# Building a nanobody interface on a bacterial glycine cleavage system H protein

## How the starting nanobody sits

The target is a bacterial glycine cleavage system H protein, which carries a lipoyl group between the enzymes that break down glycine.

Target sequence: MRPQDRSYLESHEWALLEDNIAIIGITDFAVEQLGELVFLELPETGITVDRGDTLGEIESVKAVSEFYSPVAGTVTEVNAGLPDALEPLQENPLDKGWLVKIQVQDATAVEGLLDAAGYEEVVSTQS

The starting binder is a nanobody of 118 residues, numbered here straight along the chain rather than by an antibody scheme.

Starting nanobody: QVQLQESGGGLVQAGGSLRLSCAASGYPVSKVGMGWYRQAPGKEREFVAAIFSLGRTLYADSVKGRFTISRDNAKNTVYLQMNSLKPEDTAVYYCAASLFSVLGPDYWGQGTQVTVSS

This is the structural model for those sequences.
Amino acid sequence: MRPQDRSYLESHEWALLEDNIAIIGITDFAVEQLGELVFLELPETGITVDRGDTLGEIESVKAVSEFYSPVAGTVTEVNAGLPDALEPLQENPLDKGWLVKIQVQDATAVEGLLDAAGYEEVVSTQS
Amino acid sequence: QVQLQESGGGLVQAGGSLRLSCAASGYPVSKVGMGWYRQAPGKEREFVAAIFSLGRTLYADSVKGRFTISRDNAKNTVYLQMNSLKPEDTAVYYCAASLFSVLGPDYWGQGTQVTVSS
């Protein structure tokens, strides 16, 4: 069972809400399916996004894709070392491999997203 | 429901050019990653080019400098301009969309044949 302290999207992003800051990443399932990661593009800080807006781009040896925001808000921080050294994302996507931090208005920002059990159901239909 | 329709394929002599079009419906091309893939007979499908929702483009090494991906948001259409075509570019070309999936394309067109004669 993946961590229950956060919310998930069917598109394989996760959001961990601490106060009014949502920490965003992609799941270990997504990294497993992508295989060896070769490129990451993170957004600029200060941009405002809606739920479902693109945050950045990921490339692996198998796929070229984008990752999306689970929440609406303003990007306040990015994991700026990741594009230069992808190992934290490759090896620890649920913790050290976080991608962006988004300032949200309140806890309602994650309403309607999947919990860990709901995300396990998505994974079971795609494995 | 997203639908993708390719057009513009055909027979062309080596060194020639073609422009492929991918008309999309059901979702704005400006908000998703769009790409072109190709599959020659007896080979696996391979990546050709992508245009990301934020505008960055990416190309396979085999087509860099010869192919250009672009989009027209008003027409909800993505293009692949193919110049300096070679016989090894012969394949069925597929338009693809990555609609809210970090895993890559989840919507595909039916393909358009490109044949490059020597």

All structures and binding outcomes below were computed, not measured in a lab, so whether any design really binds is unknown.

In the starting model, CDR2 lay over the target's strand residues E57, E59, V64 and E66. Binder R56 made salt bridges with E57 and E59, F52 packed against E57, V64 and E66, L58 sat on E59 and V64, and S53 hydrogen-bonded to T54 and E66. In CDR3, V102 and L103 reached H12, with L103 also meeting A30 and Q33 on a helix. CDR1 contributed G33, whose backbone hydrogen-bonded to E66. Each variant below changed three binder residues of the running best at once.

## CDR2 over the acidic strand

The first variant was F52Y + R56E + S101T. With these in place, predicted binding fell sharply, and the starting design stayed the running best. F52 had packed on E57, V64 and E66, R56 had paired with E57 and E59, and S101 had made only slight contact. The model gave no reliable placement for the replacements. R56E probably hurt, since it set a negative charge facing two glutamates.

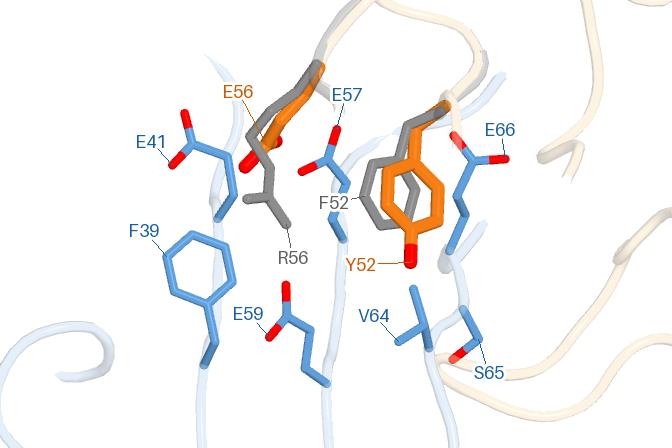
F52Y and R56E laid onto the earlier design's pose, with the old side chains in gray, the new ones in orange and target residues including E57, E59, V64 and E66 in blue. Here and below, any dashes link polar atoms that lie close in one sampled model; a bond that most other predictions lack is treated as absent in the text.

Next came R56Y + L58M + F100L. So, this variant versus the running best: it was predicted to bind far more weakly, and was dropped. R56 lost its place opposite E57 and E59, L58 had covered E59 and V64, and F100 had only grazed S11. Again no trustworthy pose emerged. Tyrosine has no positive charge to offer the two glutamates, a likely part of the problem.

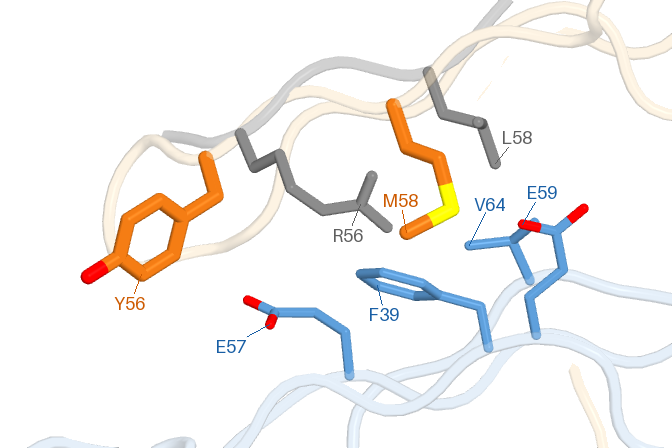
R56Y and L58M, drawn with target residues F39, E57, E59 and V64.

The third variant combined A50G + L58Q + G104N. It was judged likely to bind the target much less avidly than the running best, which stayed unchanged. L58 had been the main contact of the three, packing on E59 and V64; A50 and G104 had touched the target only lightly. The new residues could not be placed with confidence. Swapping an oily leucine for polar glutamine beside V64 may have cost packing.

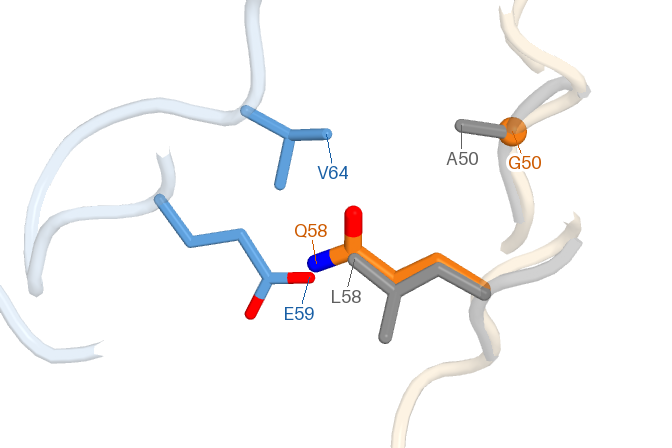
A50G and L58Q laid onto the earlier design's pose, with target residues E59 and V64.

## The CDR3 tip and the centre of the interface

Attention then moved to CDR3 with F100W + S101W + V102Q. On the matter of this trio, predicted binding suffered badly, and the starting design held its place. V102 had packed on H12 and F67 while its backbone hydrogen-bonded to S11 and S65; F100 and S101 had been near-bystanders. No dependable arrangement was modelled afterward. Polar glutamine was probably a poorer partner for F67 than valine, though the two tryptophans may also have mattered.

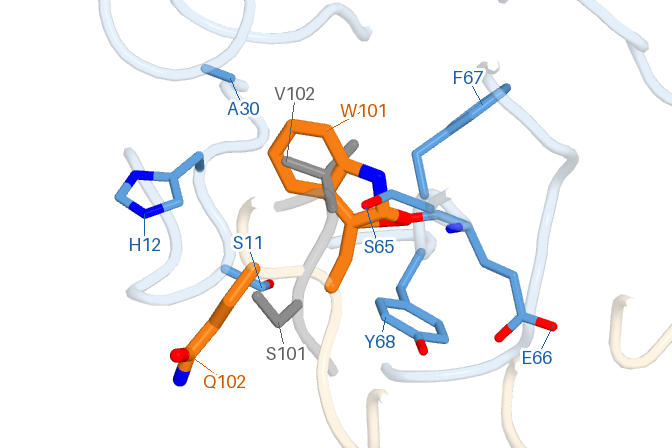
S101W and V102Q, drawn with target residues including S11, H12, S65 and F67.

The fifth variant was G33I + F52L + S101M. With these in place, predicted binding rose, and the variant became the running best. I33 now packed on E66, where G33 had offered only a backbone hydrogen bond. L52 kept E57 and E66 but not V64, and M101 lightly touched V64 and S65. The whole pose shifted: K31 gained a salt bridge with D53, while R56 gave up its packing on F39 and E57. Isoleucine's added side chain may have helped, but the shift makes it impossible to credit any one substitution.

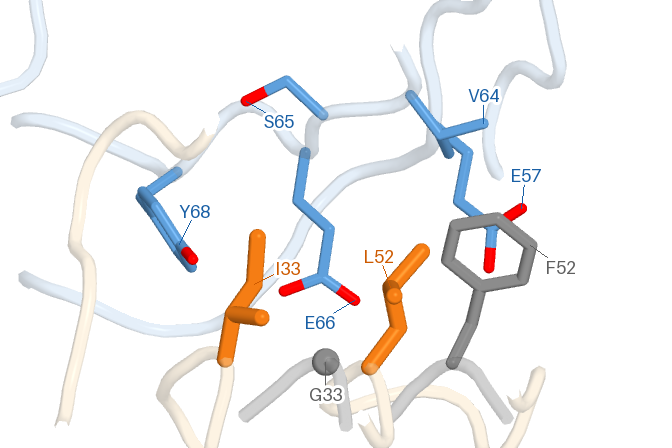
G33I and F52L, drawn with target residues including E57, V64 and E66.

From that design came L52Y + L54E + L99T. So, this variant versus the running best: predicted binding was far weaker, and it was not carried forward. L52 had packed on E57 and E66; L54 had rested on T54 and hydrogen-bonded to E66 through its backbone; L99 had made only passing contacts. None of the new residues settled into a credible pose. L54E probably added an unwelcome negative charge to an already acidic neighborhood.

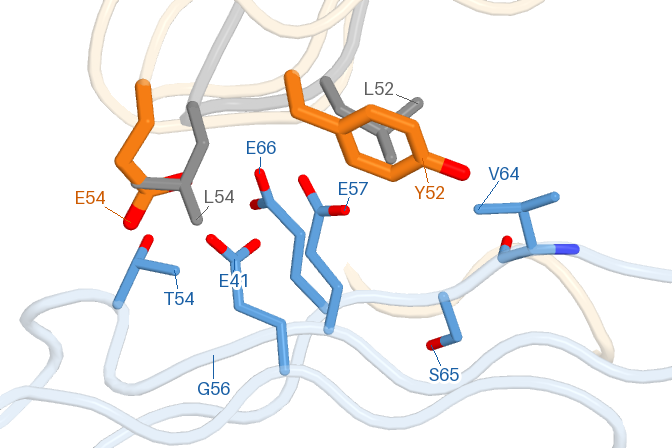
L52Y and L54E, drawn with target residues including T54, E57 and E66.

The seventh variant, Y27L + I33V + L103I, was likely to bind the target far less avidly than the running best, according to the model, and was set aside. Y27 had brushed G52, I33 had packed on E66, and L103 had met H12, Q33 and Q126. All three substitutions left an oily side chain in place, yet the predicted interface was lost. The contacts do not explain so large a drop.

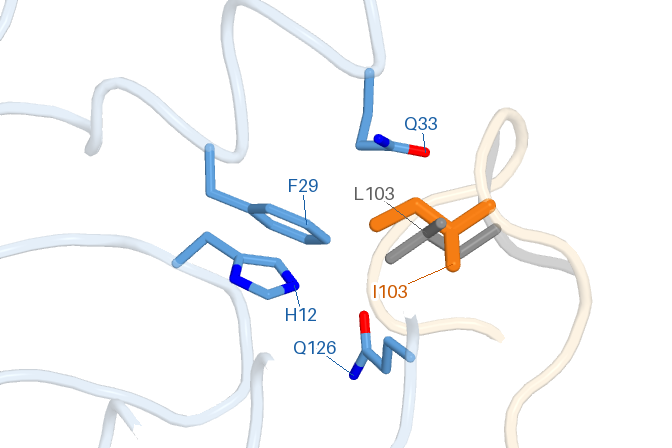
L103I, drawn with target residues H12, F29, Q33 and Q126.

## CDR3 against the helix and E10

Another variant carried L52V + L54Y + F100H. On this combination, predicted binding suffered heavily, and the running best stood. Since the pose shift, F100 had packed on H12, A30, Q33, L34 and S65, while L52 and L54 had covered E57, E66 and T54. No firm pose was found for the replacements. Histidine is smaller and more polar than phenylalanine, so it probably filled the space beside A30 and L34 less well.

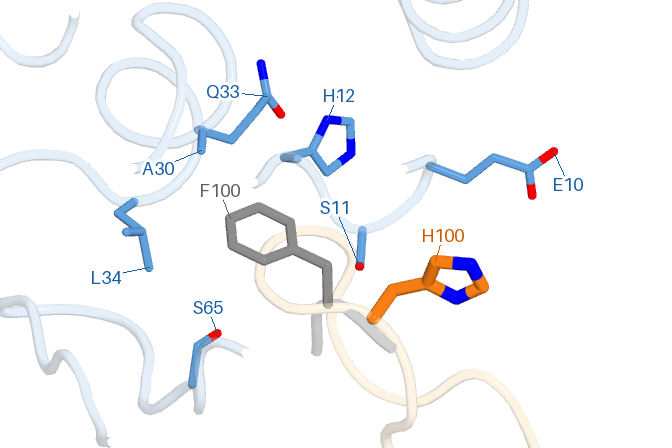
F100H, drawn with target residues including H12, A30, Q33 and L34.

Then came L99R + F100W + G104D. With these in place, predicted binding rose, giving a new running best. R99 formed a salt bridge with E10, and its backbone hydrogen-bonded to Y68; L99 had touched the surface only slightly. W100 kept H12, A30, Q33 and L34 and added a backbone hydrogen bond with E66. D104, like G104, had no steady contact. The opposite charges of R99 and E10 offer a plausible reason, though the trio was never separated.

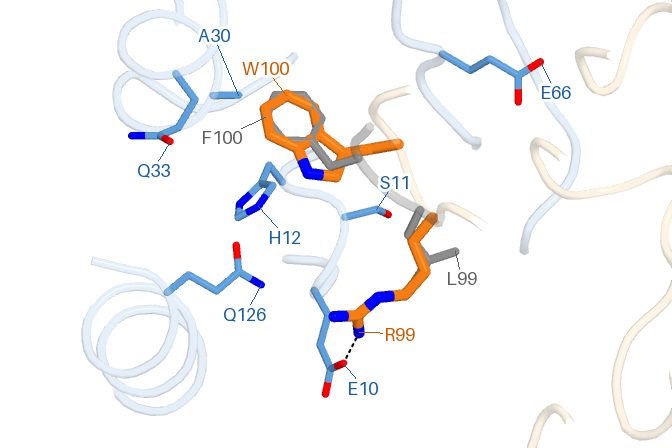
L99R and F100W, drawn with target residues including E10, H12, A30 and Q33.

## CDR2 and CDR1 beside the T54 loop

The tenth variant was L52T + S53G + L54F. So, against the running best, it was predicted to bind far more weakly and went no further. L52 had packed on E57 and E66, L54 on T54, and S53 had hydrogen-bonded to both T54 and E66. The model could not place the new loop with confidence. S53G removed the side-chain hydroxyl, a likely loss in a spot that relied on hydrogen bonds.

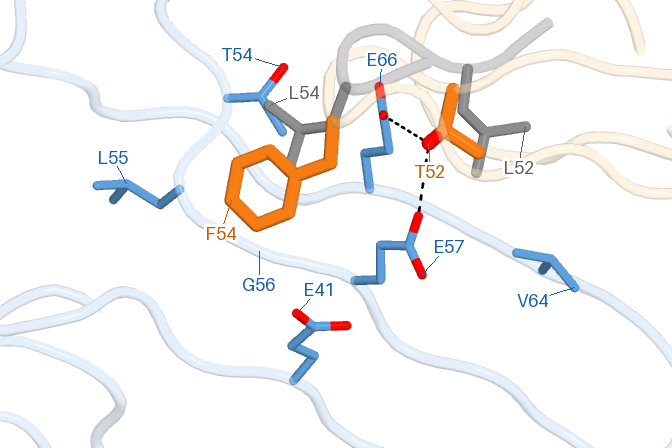
L52T and L54F, drawn with target residues including T54, E57 and E66.

K31R + L52R + R99I followed. This variant was likely to bind the target much less avidly than the running best, by the same computation, so the running best remained. K31 had paired with D53, L52 had packed on E57 and E66, and R99 had paired with E10. No convincing pose survived. K31R kept its positive charge, but R99I gave up the one facing E10, which may have contributed.

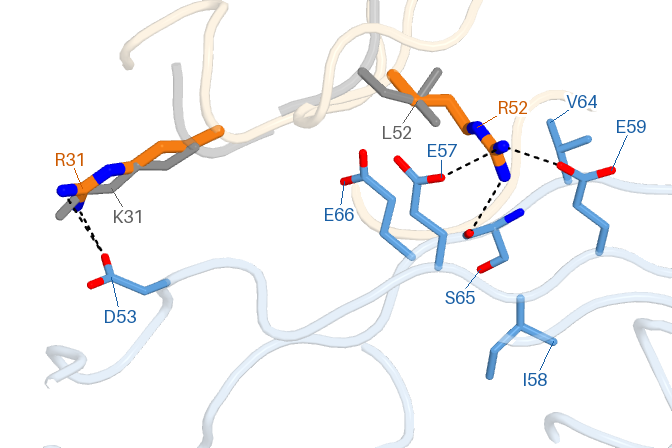
K31R and L52R, drawn with target residues including D53, E57 and E66.

## CDR1 and Q103 at the rim

The next variant was V32R + L103Q + D106L. On the matter of these three, predicted binding improved greatly, and the variant became the running best. R32 hydrogen-bonded to the backbone of G52 and packed on Y68, where V32 had made only faint contact. Q103 packed on A63 and hydrogen-bonded to the backbone of V64; L103 had merely skimmed K62. Position 106 had no steady contact before or after. The new polar side chains probably helped by adding hydrogen bonds, but their shares cannot be split.

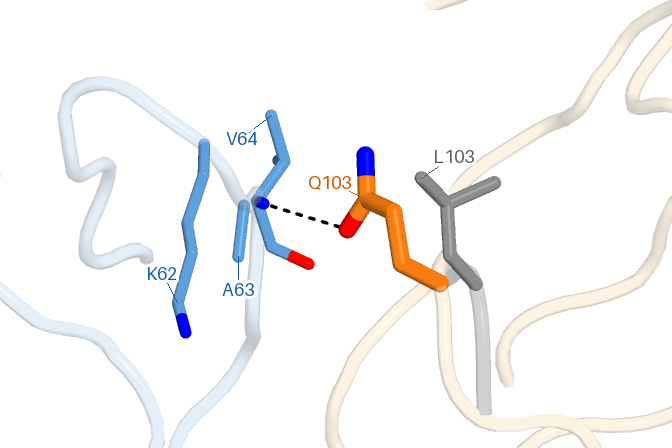
L103Q, drawn with target residues K62, A63 and V64.

R32S + I33R + Q103L was tried on that design. With these in place, predicted binding fell steeply, and the variant was discarded. It replaced R32 at G52 and Y68, I33 at E66, and Q103 at A63 and V64, and no secure pose replaced those contacts. Leucine cannot make the side-chain hydrogen bond that Q103 had made, one likely cost among several.

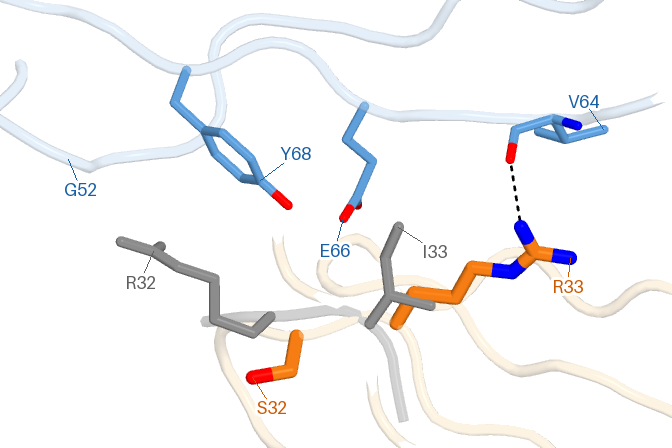
R32S and I33R, drawn with target residues G52, V64, E66 and Y68.

The fourteenth variant was L52V + L54N + Q103E. So, this variant versus the running best: it was predicted to bind more weakly, a plain loss rather than a collapse. E103 kept both the packing on A63 and the hydrogen bond to V64's backbone. N54 exchanged packing on T54 for a hydrogen bond to E57, while V52 only lightly met E57 and E66. Valine's smaller side chain may account for part of the loss. The running best was kept.

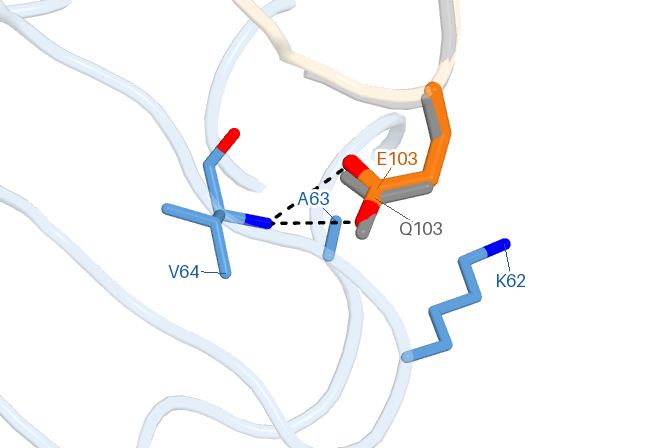
Q103E, drawn with target residues K62, A63 and V64.

With I33G + L52S + Q103I, the variant was likely to bind the target far less avidly than the running best, again as a prediction, and was not adopted. I33 had packed on E66, L52 on E57 and E66, and Q103 had held A63 and V64. The modelled interface was no longer dependable. I33G and L52S both cut away oily bulk, which probably weakened the packing.

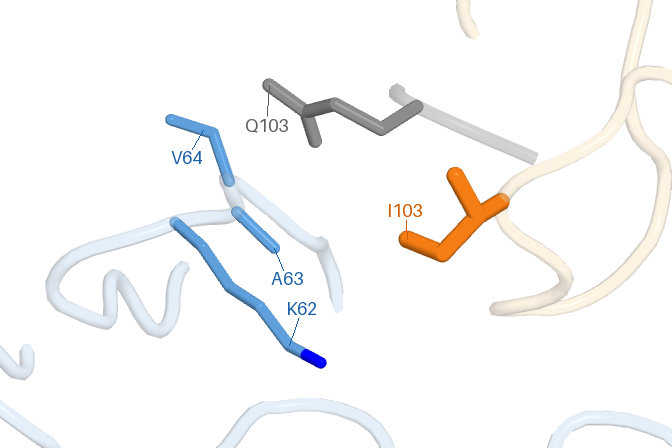
Q103I laid onto the earlier design's pose, with target residues K62, A63 and V64.

The last variant was R99I + V102I + Q103Y. On this set, predicted binding suffered plainly, and the running best stood. I99 kept the backbone hydrogen bond to Y68 and packing on S11 but lost E10 altogether. I102 held the same V64 contacts as V102. Y103 still packed on A63 but no longer hydrogen-bonded to V64. Losing the R99–E10 charge pair probably mattered.

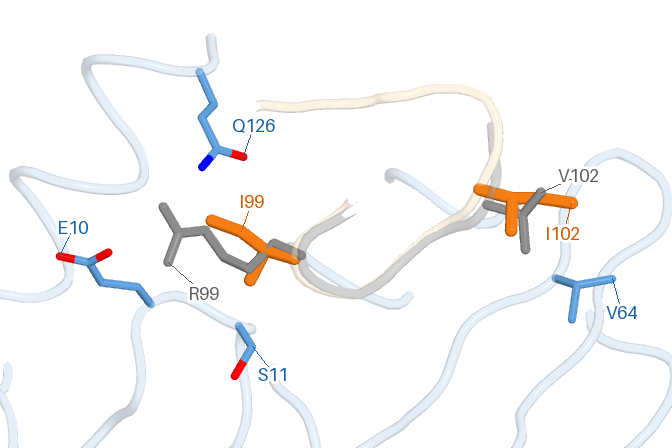
R99I and V102I, drawn with target residues E10, S11, V64 and Q126.

The overall best was therefore the V32R + L103Q + D106L variant, built on the two earlier gains and predicted to bind far better than the starting design.

Final nanobody: QVQLQESGGGLVQAGGSLRLSCAASGYPVSKRIMGWYRQAPGKEREFVAAILSLGRTLYADSVKGRFTISRDNAKNTVYLQMNSLKPEDTAVYYCAASRWMVQDPLYWGQGTQVTVSS

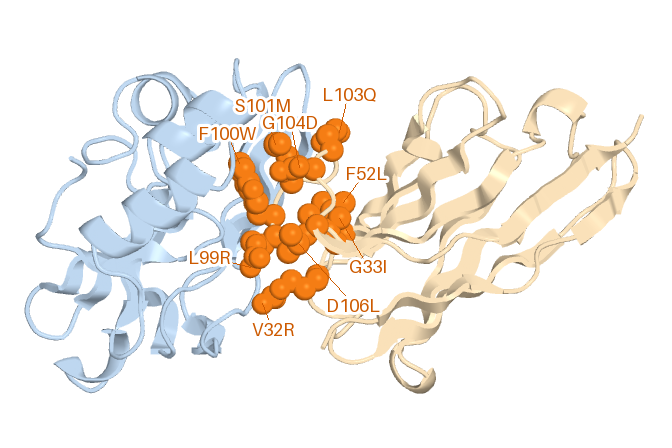
The whole final complex, with the target in pale blue, the binder in pale orange and side chains that differ from the start as orange spheres.

## What this target wants from a binder

The predictions favor positive charge opposite the target's acidic residues: R56 at E57 and E59, R99 at E10, and K31 at D53. Variants that removed the charge at 56 or 99 all fared worse, though always alongside other substitutions. K31R kept the charge and still sat in a losing trio, so charge alone may not suffice.

Between those pairs, they favor oily side chains of the right size. I33 and L52 covered E66 and E57, L54 met T54, and L58 and V102 met V64; every departure tried from these residues belonged to a losing variant. At position 100, a large aromatic suited H12, A30, Q33 and L34. Tryptophan appeared in a gain there, but also in an early loss made in a different pose.

Polar contacts finished the edges: S53 at T54 and E66, R32 at G52 and Y68, and Q103 at A63 and V64. Glutamate at 103 kept its contacts in a losing trio, so the case for glutamine there is less certain.

What the predictions advise against is negative charge facing E57 and E59, loss of the positive charge near E10, and trimming or polar replacement of the oily CDR1 and CDR2 contacts. Because substitutions always came in threes, these are leanings to test one at a time.